# Side-chain swaps in a minibinder against Salinarchaeum CheW

The target was CheW from Salinarchaeum, or possibly one domain of it, an adaptor protein of chemotaxis signaling. The site comprised two exposed strand edges and the loops and largely nonpolar surface around them. All structures and outcomes here were computed rather than measured, so the effects on binding are predictions that no experiment has tested.

Target sequence: MGDPGGAGASGIDVLPLHVGEGTYAVKLDRVATVLRTGVLDDVEHGTVIDLAEHTIEIAAAATLLGERSTEESAVVVFHGKGTNGHVPGWLVTDVGDPTAIEEVKPTVGSIRHVRGKVLLDDESVVLVDPIRIHRQ

Starting binder, 67 residues: MRRITIDPDSPLAKAFLDAFFNGHVSYAEIYLNPEDGGIERVTFKTRDPEYQELFERIAEELRRRRQ

Structure prediction before any mutation:
Amino acid sequence: MGDPGGAGASGIDVLPLHVGEGTYAVKLDRVATVLRTGVLDDVEHGTVIDLAEHTIEIAAAATLLGERSTEESAVVVFHGKGTNGHVPGWLVTDVGDPTAIEEVKPTVGSIRHVRGKVLLDDESVVLVDPIRIHRQ
Amino acid sequence: MRRITIDPDSPLAKAFLDAFFNGHVSYAEIYLNPEDGGIERVTFKTRDPEYQELFERIAEELRRRRQ
Repeated sequence: MGDPGGAGASGIDVLPLHVGEGTYAVKLDRVATVLRTGVLDDVEHGTVIDLAEHTIEIAAAATLLGERSTEESAVVVFHGKGTNGHVPGWLVTDVGDPTAIEEVKPTVGSIRHVRGKVLLDDESVVLVDPIRIHRQ
Repeated sequence: MRRITIDPDSPLAKAFLDAFFNGHVSYAEIYLNPEDGGIERVTFKTRDPEYQELFERIAEELRRRRQ
């Protein structure tokens, strides 16, 4: 079988999220888009943004992940539904570049909302399930 | 509770945003003006060859309309 970029290829794309001094990852396919500049001046944890016919419920990722709050530079909009049935949006310190990773290493035990660990630029970071964290 | 309403400044801007919310488009960063609902800039971070050229043209047109 010729294998030109198909069968046997592995890895997932993740989006690094900088939240306070911490770094986390989410699967890129969970991200609808990232909103920057202008939008953030009036946005805080608990803000609701009506963008056309889409209602986005904003949470500060630092609050959700137990990190120290810092100046946020982006809203990460996720596919799925948040606590109020609206589109989930996370205020984060920054986002990194989408990165292909080879594998997700499982964590020991049943750690809620953590999908495992991934290696980003020689740093082991936690891959999280943003919808389950947002809804908690 | 703070509530912010942003109305896209054109049907084209609305359709462009809808494509992302509906999952039809690869990842992008969208610079949105909250005062007028205009899309000021789009930075594509990953390539989606099925729709890349079309969405880049739409993003360019949206930017042109604001100049």

In the starting model, the binder's first strand paired with target V48 and D50, and its second strand with target V34 and R36. Its first helix lay against target T33 and L51–H54. Each variant was compared with the parent, the best design up to that point.

## The paired strands and the helix beside them

R2L+L32M scored far below the parent, which was still the starting design. Binder R2 had formed a salt bridge and a hydrogen bond with target D42, while binder L32 had rested on target L51. Leucine cannot replace arginine's polar interactions, which may have mattered, but the variant could not be placed reliably and neither swap could be singled out.

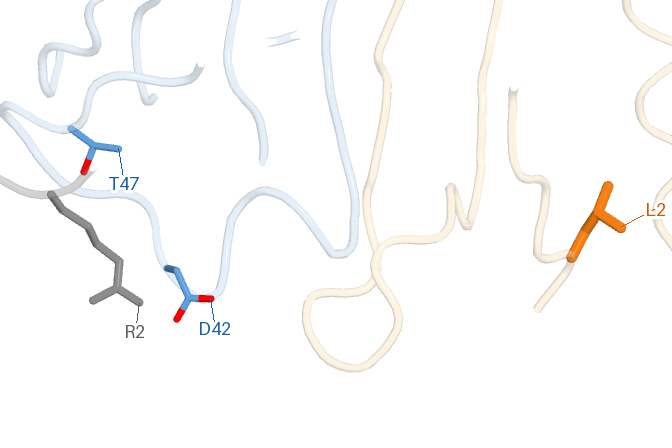
R2L near target D42 and T47, with the variant laid onto the earlier pose; old side chains are gray, new ones orange and target residues blue. Only one of the repeated predictions is pictured each time, with dashes for its possible hydrogen bonds; the description keeps to bonds found in a majority of the models.

For F20I+A28S, predicted binding was improved. In the binder's helix, F20 had touched target T33, and I20 reached both T33 and A32. On the second strand, S28 kept alanine's backbone hydrogen bonds to target T33 and V34 and added another bond to T33. A branched hydrocarbon and a small hydroxyl seemed to suit this patch, although their contributions were not separated. This variant became the parent.

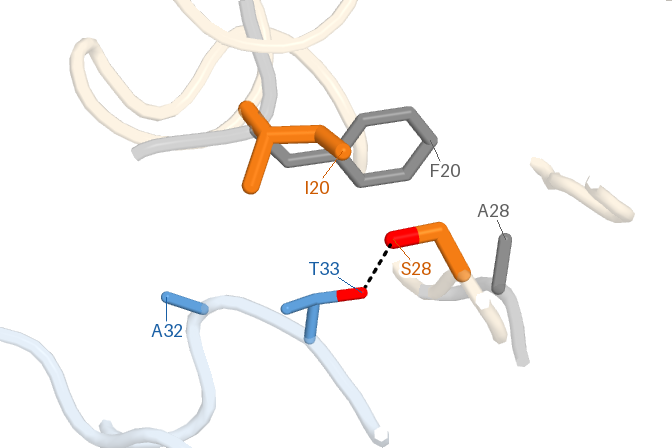
A28S and F20I with target A32 and T33.

The predicted effect of R2M+S26P was negative. M2 preserved the backbone pairing with target V48 and lay against target T47, but lost arginine's hydrogen bond and packing at target D42. Binder S26 had only grazed target L28, and P26 made no lasting contact. An uncharged side chain probably suited the acidic neighborhood less well, though proline could also have strained the second strand.

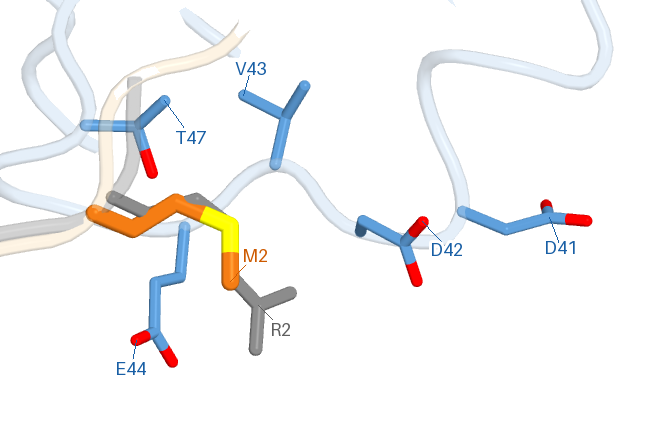
R2M with target D41, D42, V43, E44 and T47.

D18H+I30E ranked lower than the parent. H18 removed a negative charge from beside target E53 but found no steady partner. On the second strand, E30 retained isoleucine's backbone bonds and its packing against target T33 and L35. Contacts alone therefore explained little; one plausible cost was placing a carboxylate against a largely nonpolar surface.

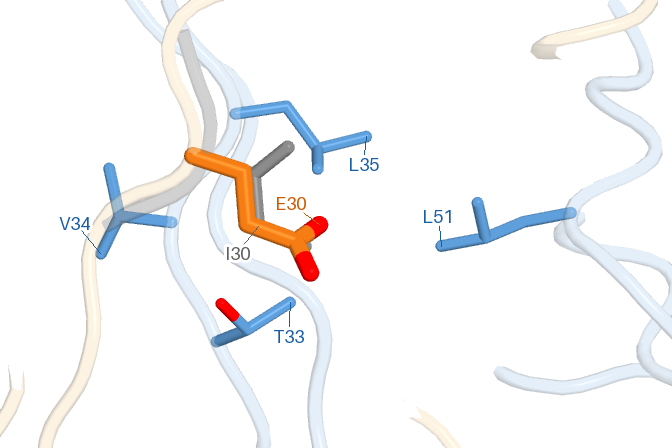
I30E with target T33, V34, L35 and L51.

S28N+N33V was inferior by the score. N28 still hydrogen-bonded to target T33 and V34 and reached the backbone of target A32, while binder loop position 33 stayed off the target with either residue. Elsewhere, binder F21 lost its packing on target A32, and binder E29 its packing on target R36. The larger amide may have nudged these neighbors out of place.

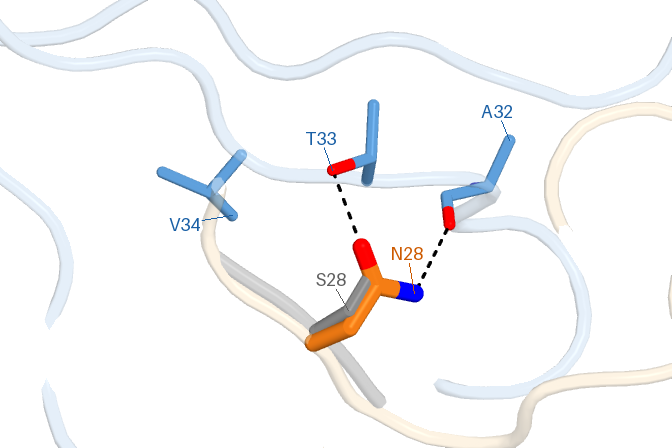
S28N with target A32, T33 and V34.

With I4D+L17K, predicted binding was reduced. Binder I4 had packed against target V39, D42 and T47 and paired with the backbone of target V48 and D50. D4 held none of these contacts, and binder R2 and R3 also let go of target V48. In the helix, K17 kept target L51 and added A52. The likelier cause was aspartate, a poor strand former, bringing negative charge near target D42.

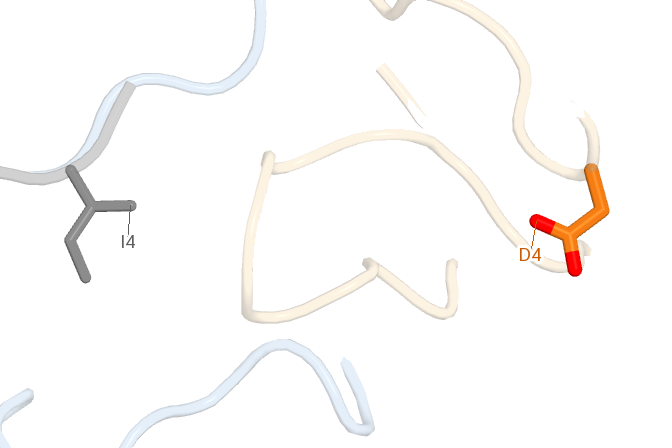
I4D, with the old binder laid onto the new pose and no target residue close enough to draw.

## The second strand and the loop after it

E29L+L32K ranked far lower and yielded no dependable model of the complex. In the parent, binder E29 formed a salt bridge with target R36, and binder L32 bonded to that residue's backbone while resting on target T37. Removing the acid and adding a positive charge nearby could have made the strand a poor partner for the arginine.

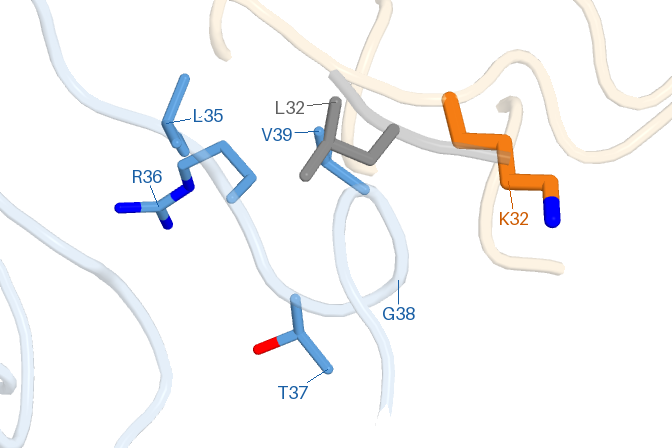
L32K with target L35, R36, T37, G38 and V39.

S28Y+R47E had a strongly negative predicted effect. Y28 lost all of serine's hydrogen bonds to target T33 and V34 and merely brushed target A32. Binder loop residue R47 had hardly touched target D13, and E47 had no stable contact. Together with the asparagine variant, this suggested that position 28 had little room for a large side chain.

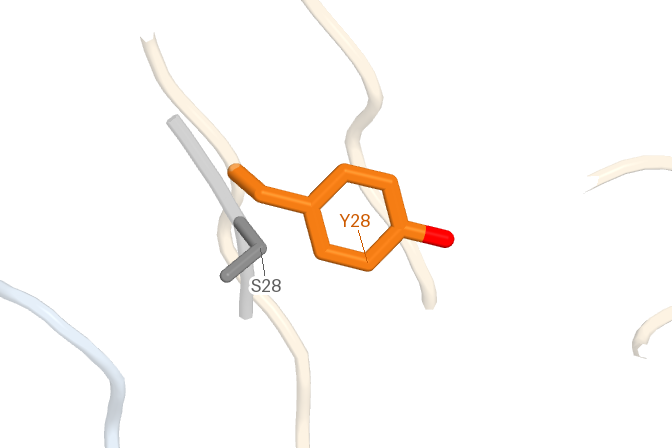
S28Y, with the old binder laid onto the new pose and no target residue within drawing range.

N33I+P34F scored well below the parent. Binder position 33 again made no steady contact. P34 had sat against target G38, whereas F34 only skimmed target T37, and binder E29 lost its packing on target R36. Proline may have held the loop in a useful shape, but these modest contact changes did not fully explain so large a drop.

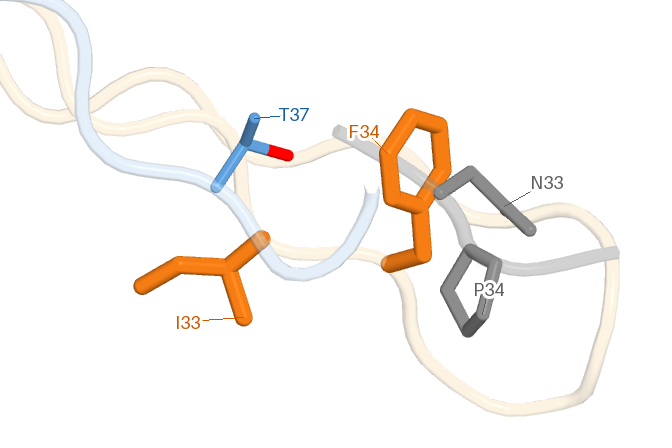
P34F and N33I near target T37, with the old binder laid onto the new pose.

## The nonpolar surface around target L51

For I6Q+I20Y, predicted binding was greatly reduced, and the binder's placement was uncertain. I6, in the loop after the first strand, had packed on target L51 and bonded to the backbone of target D50 and A52. Binder I20 had covered target A32 and T33. A polar amide could have weakened the first patch, or tyrosine could have fitted the second poorly. Ring size alone was a weak explanation, since the starting design had accommodated F20.

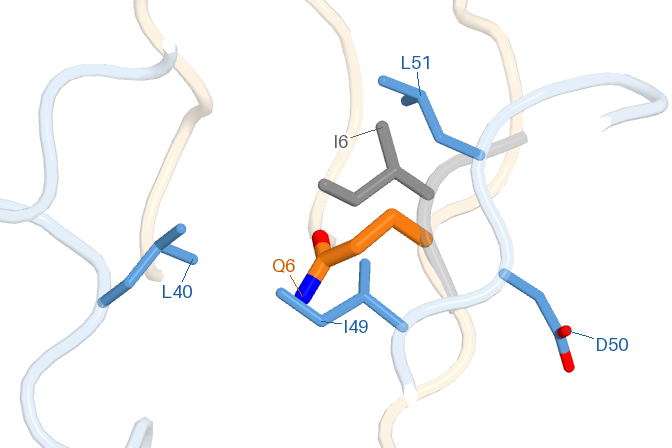
I6Q with target L40, I49, D50 and L51.

F21Y+E29F was markedly inferior by the score, and the binder shifted on the target. In the helix, F21 had contacted target A32, L51, H54, V77 and V87; Y21 lost L51 and V77. F29 gave up the salt bridge to target R36 and lay instead against target L28, V31, V34 and P98, while binder Y27 lost target L15 and V34. Either a hydroxyl in the nonpolar pocket or the new ring on the strand could have displaced the binder.

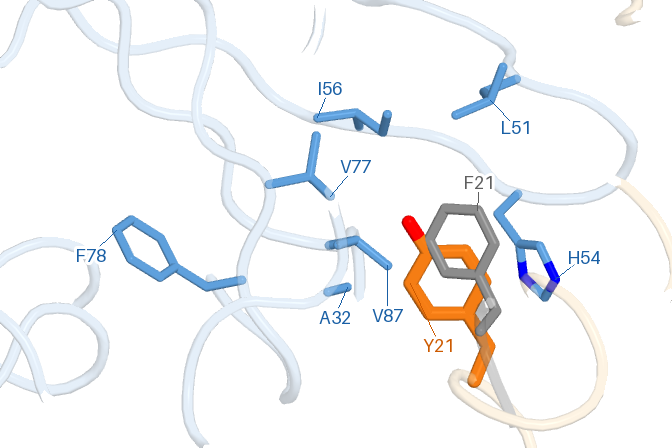
F21Y with target A32, L51, H54, I56, V77, F78 and V87.

M1Q+I6F left predicted binding essentially unchanged. At the binder's N-terminus, Q1 kept methionine's contact with target V48 and added a hydrogen bond to the backbone of target G46. F6 preserved the backbone bonds to target D50 and A52 but packed on target I49 instead of L51. Position 6 apparently tolerated a larger hydrophobic residue, and the parent was retained.

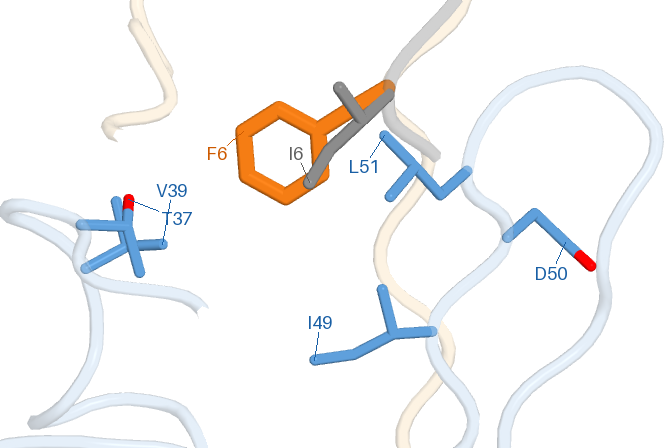
I6F with target T37, V39, I49, D50 and L51.

P8V+L17I ranked higher. Binder P8 had packed on target A52, whereas V8 only lightly touched target L51 and A52. In the helix, I17 extended leucine's contact with target L51 to include A52. Nearby, binder T5 gained a hydrogen bond to target D50, and binder I6 gained packing on target I49 while losing its backbone bond to A52. K17 had also reached A52, so that contact alone was no guarantee; releasing the proline may have let the loop settle differently. Both swaps were carried into the new parent.

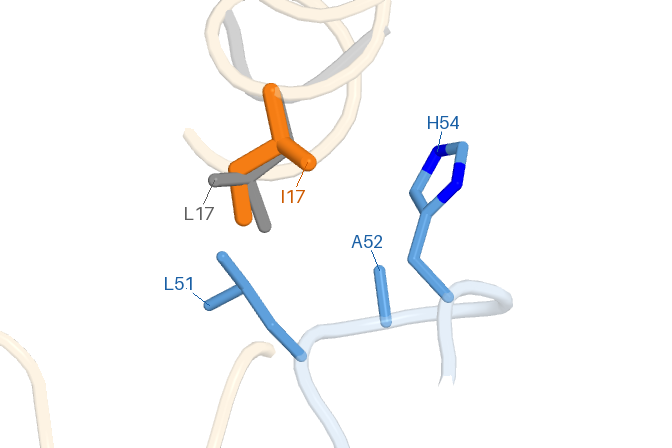
L17I with target L51, A52 and H54.

## The outer loops, first strand and helix

V25P+N33S scored level with the parent and was not kept. Neither residue at binder loop position 25 made a lasting contact. Binder N33 had grazed target G38, and S33 grazed G38 and V39. Both positions appeared peripheral enough to accept these swaps.

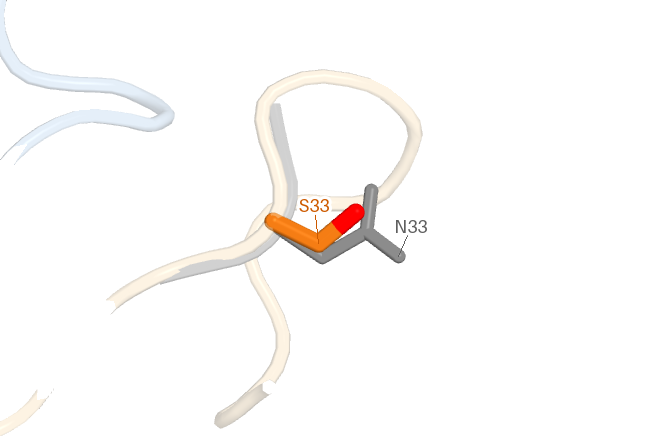
N33S, with no target residue near enough to be drawn.

The predicted effect of I4Y+E40S was large and negative. Y4 lost isoleucine's packing on target V39, D42 and T47 and its strand pairing. Binder R2 and R3 left target V48, and the binder moved. Position 40, on the binder's third strand, had no steady contact before or after. Since D4 had also loosened the first strand, position 4 seemed to need a compact aliphatic side chain.

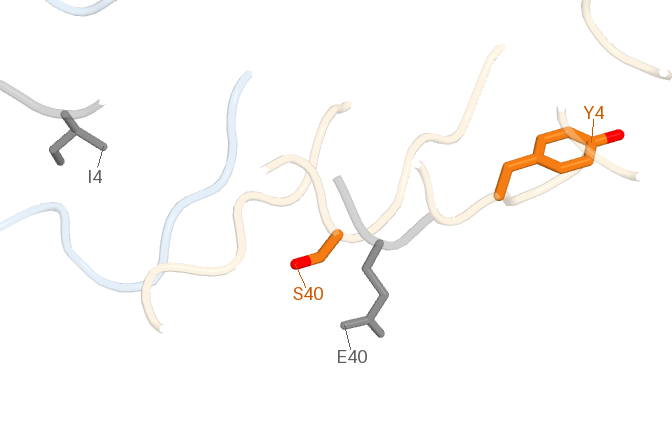
I4Y and E40S, with the old binder laid onto the new pose and no target residue close enough to show.

I6V+F21L scored far below the parent. V6 kept target L51 and the backbone bond to target D50 but no longer reached target I49. L21 retained only target H54, losing A32, V77 and V87. Both swaps shrank hydrophobic side chains, and the underfilled pocket at position 21 was probably the greater cost.

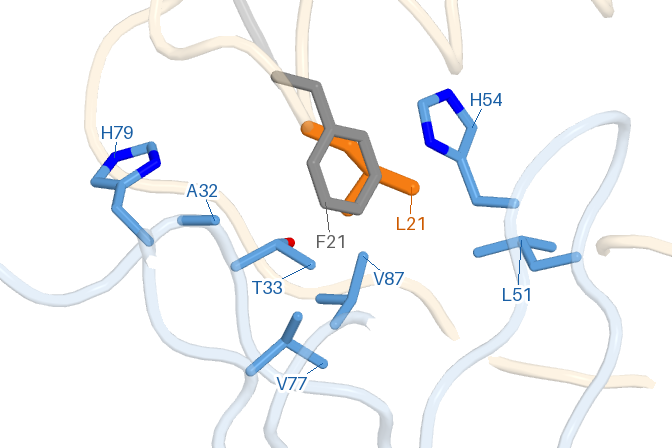
F21L with target A32, T33, L51, H54, V77, H79 and V87.

## The resulting interface

The best design overall carried P8V+L17I+F20I+A28S. It ranked above the start, and its interface was modeled with confidence.

Final binder: MRRITIDVDSPLAKAFIDAIFNGHVSYSEIYLNPEDGGIERVTFKTRDPEYQELFERIAEELRRRRQ

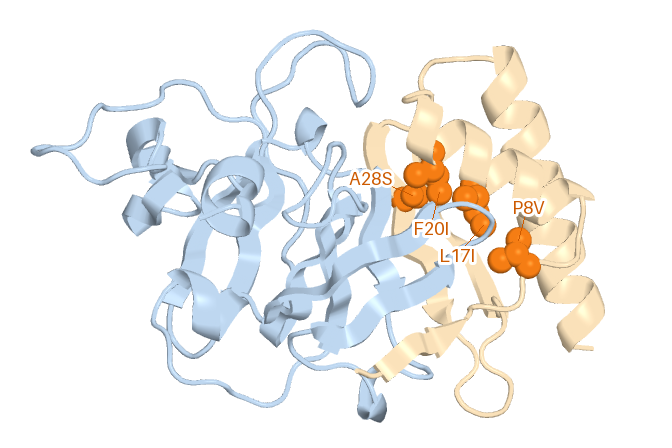
The final complex, with the target pale blue, the binder pale orange and side chains that differ from the start shown as orange spheres.

Because swaps came in pairs, the preferences at single positions remained inferences. The predictions favored a binder that paired with both target strand edges. On the binder's first strand, this meant R2 beside target D42 and E44, and aliphatic I4 against target V39 and T47. On its second strand, it meant small, polar S28 at target T33, acidic E29 facing target R36, and nonpolar I30 against target L35, followed by uncharged L32 and a proline at 34.

On the nonpolar surface, the predictions favored isoleucine or phenylalanine at binder position 6 near target I49 and L51, and I17, together with V8, near target L51 and A52. They also favored I20 over target A32 and T33, and F21 reaching target V77 and V87.

They argued against removing the charges at binder positions 2 and 29, adding charge at 4, 30 or 32, and placing bulky rings at 4, 28 or 34. Shrinking the side chains at 6 and 21, or making them more polar, also accompanied large predicted losses.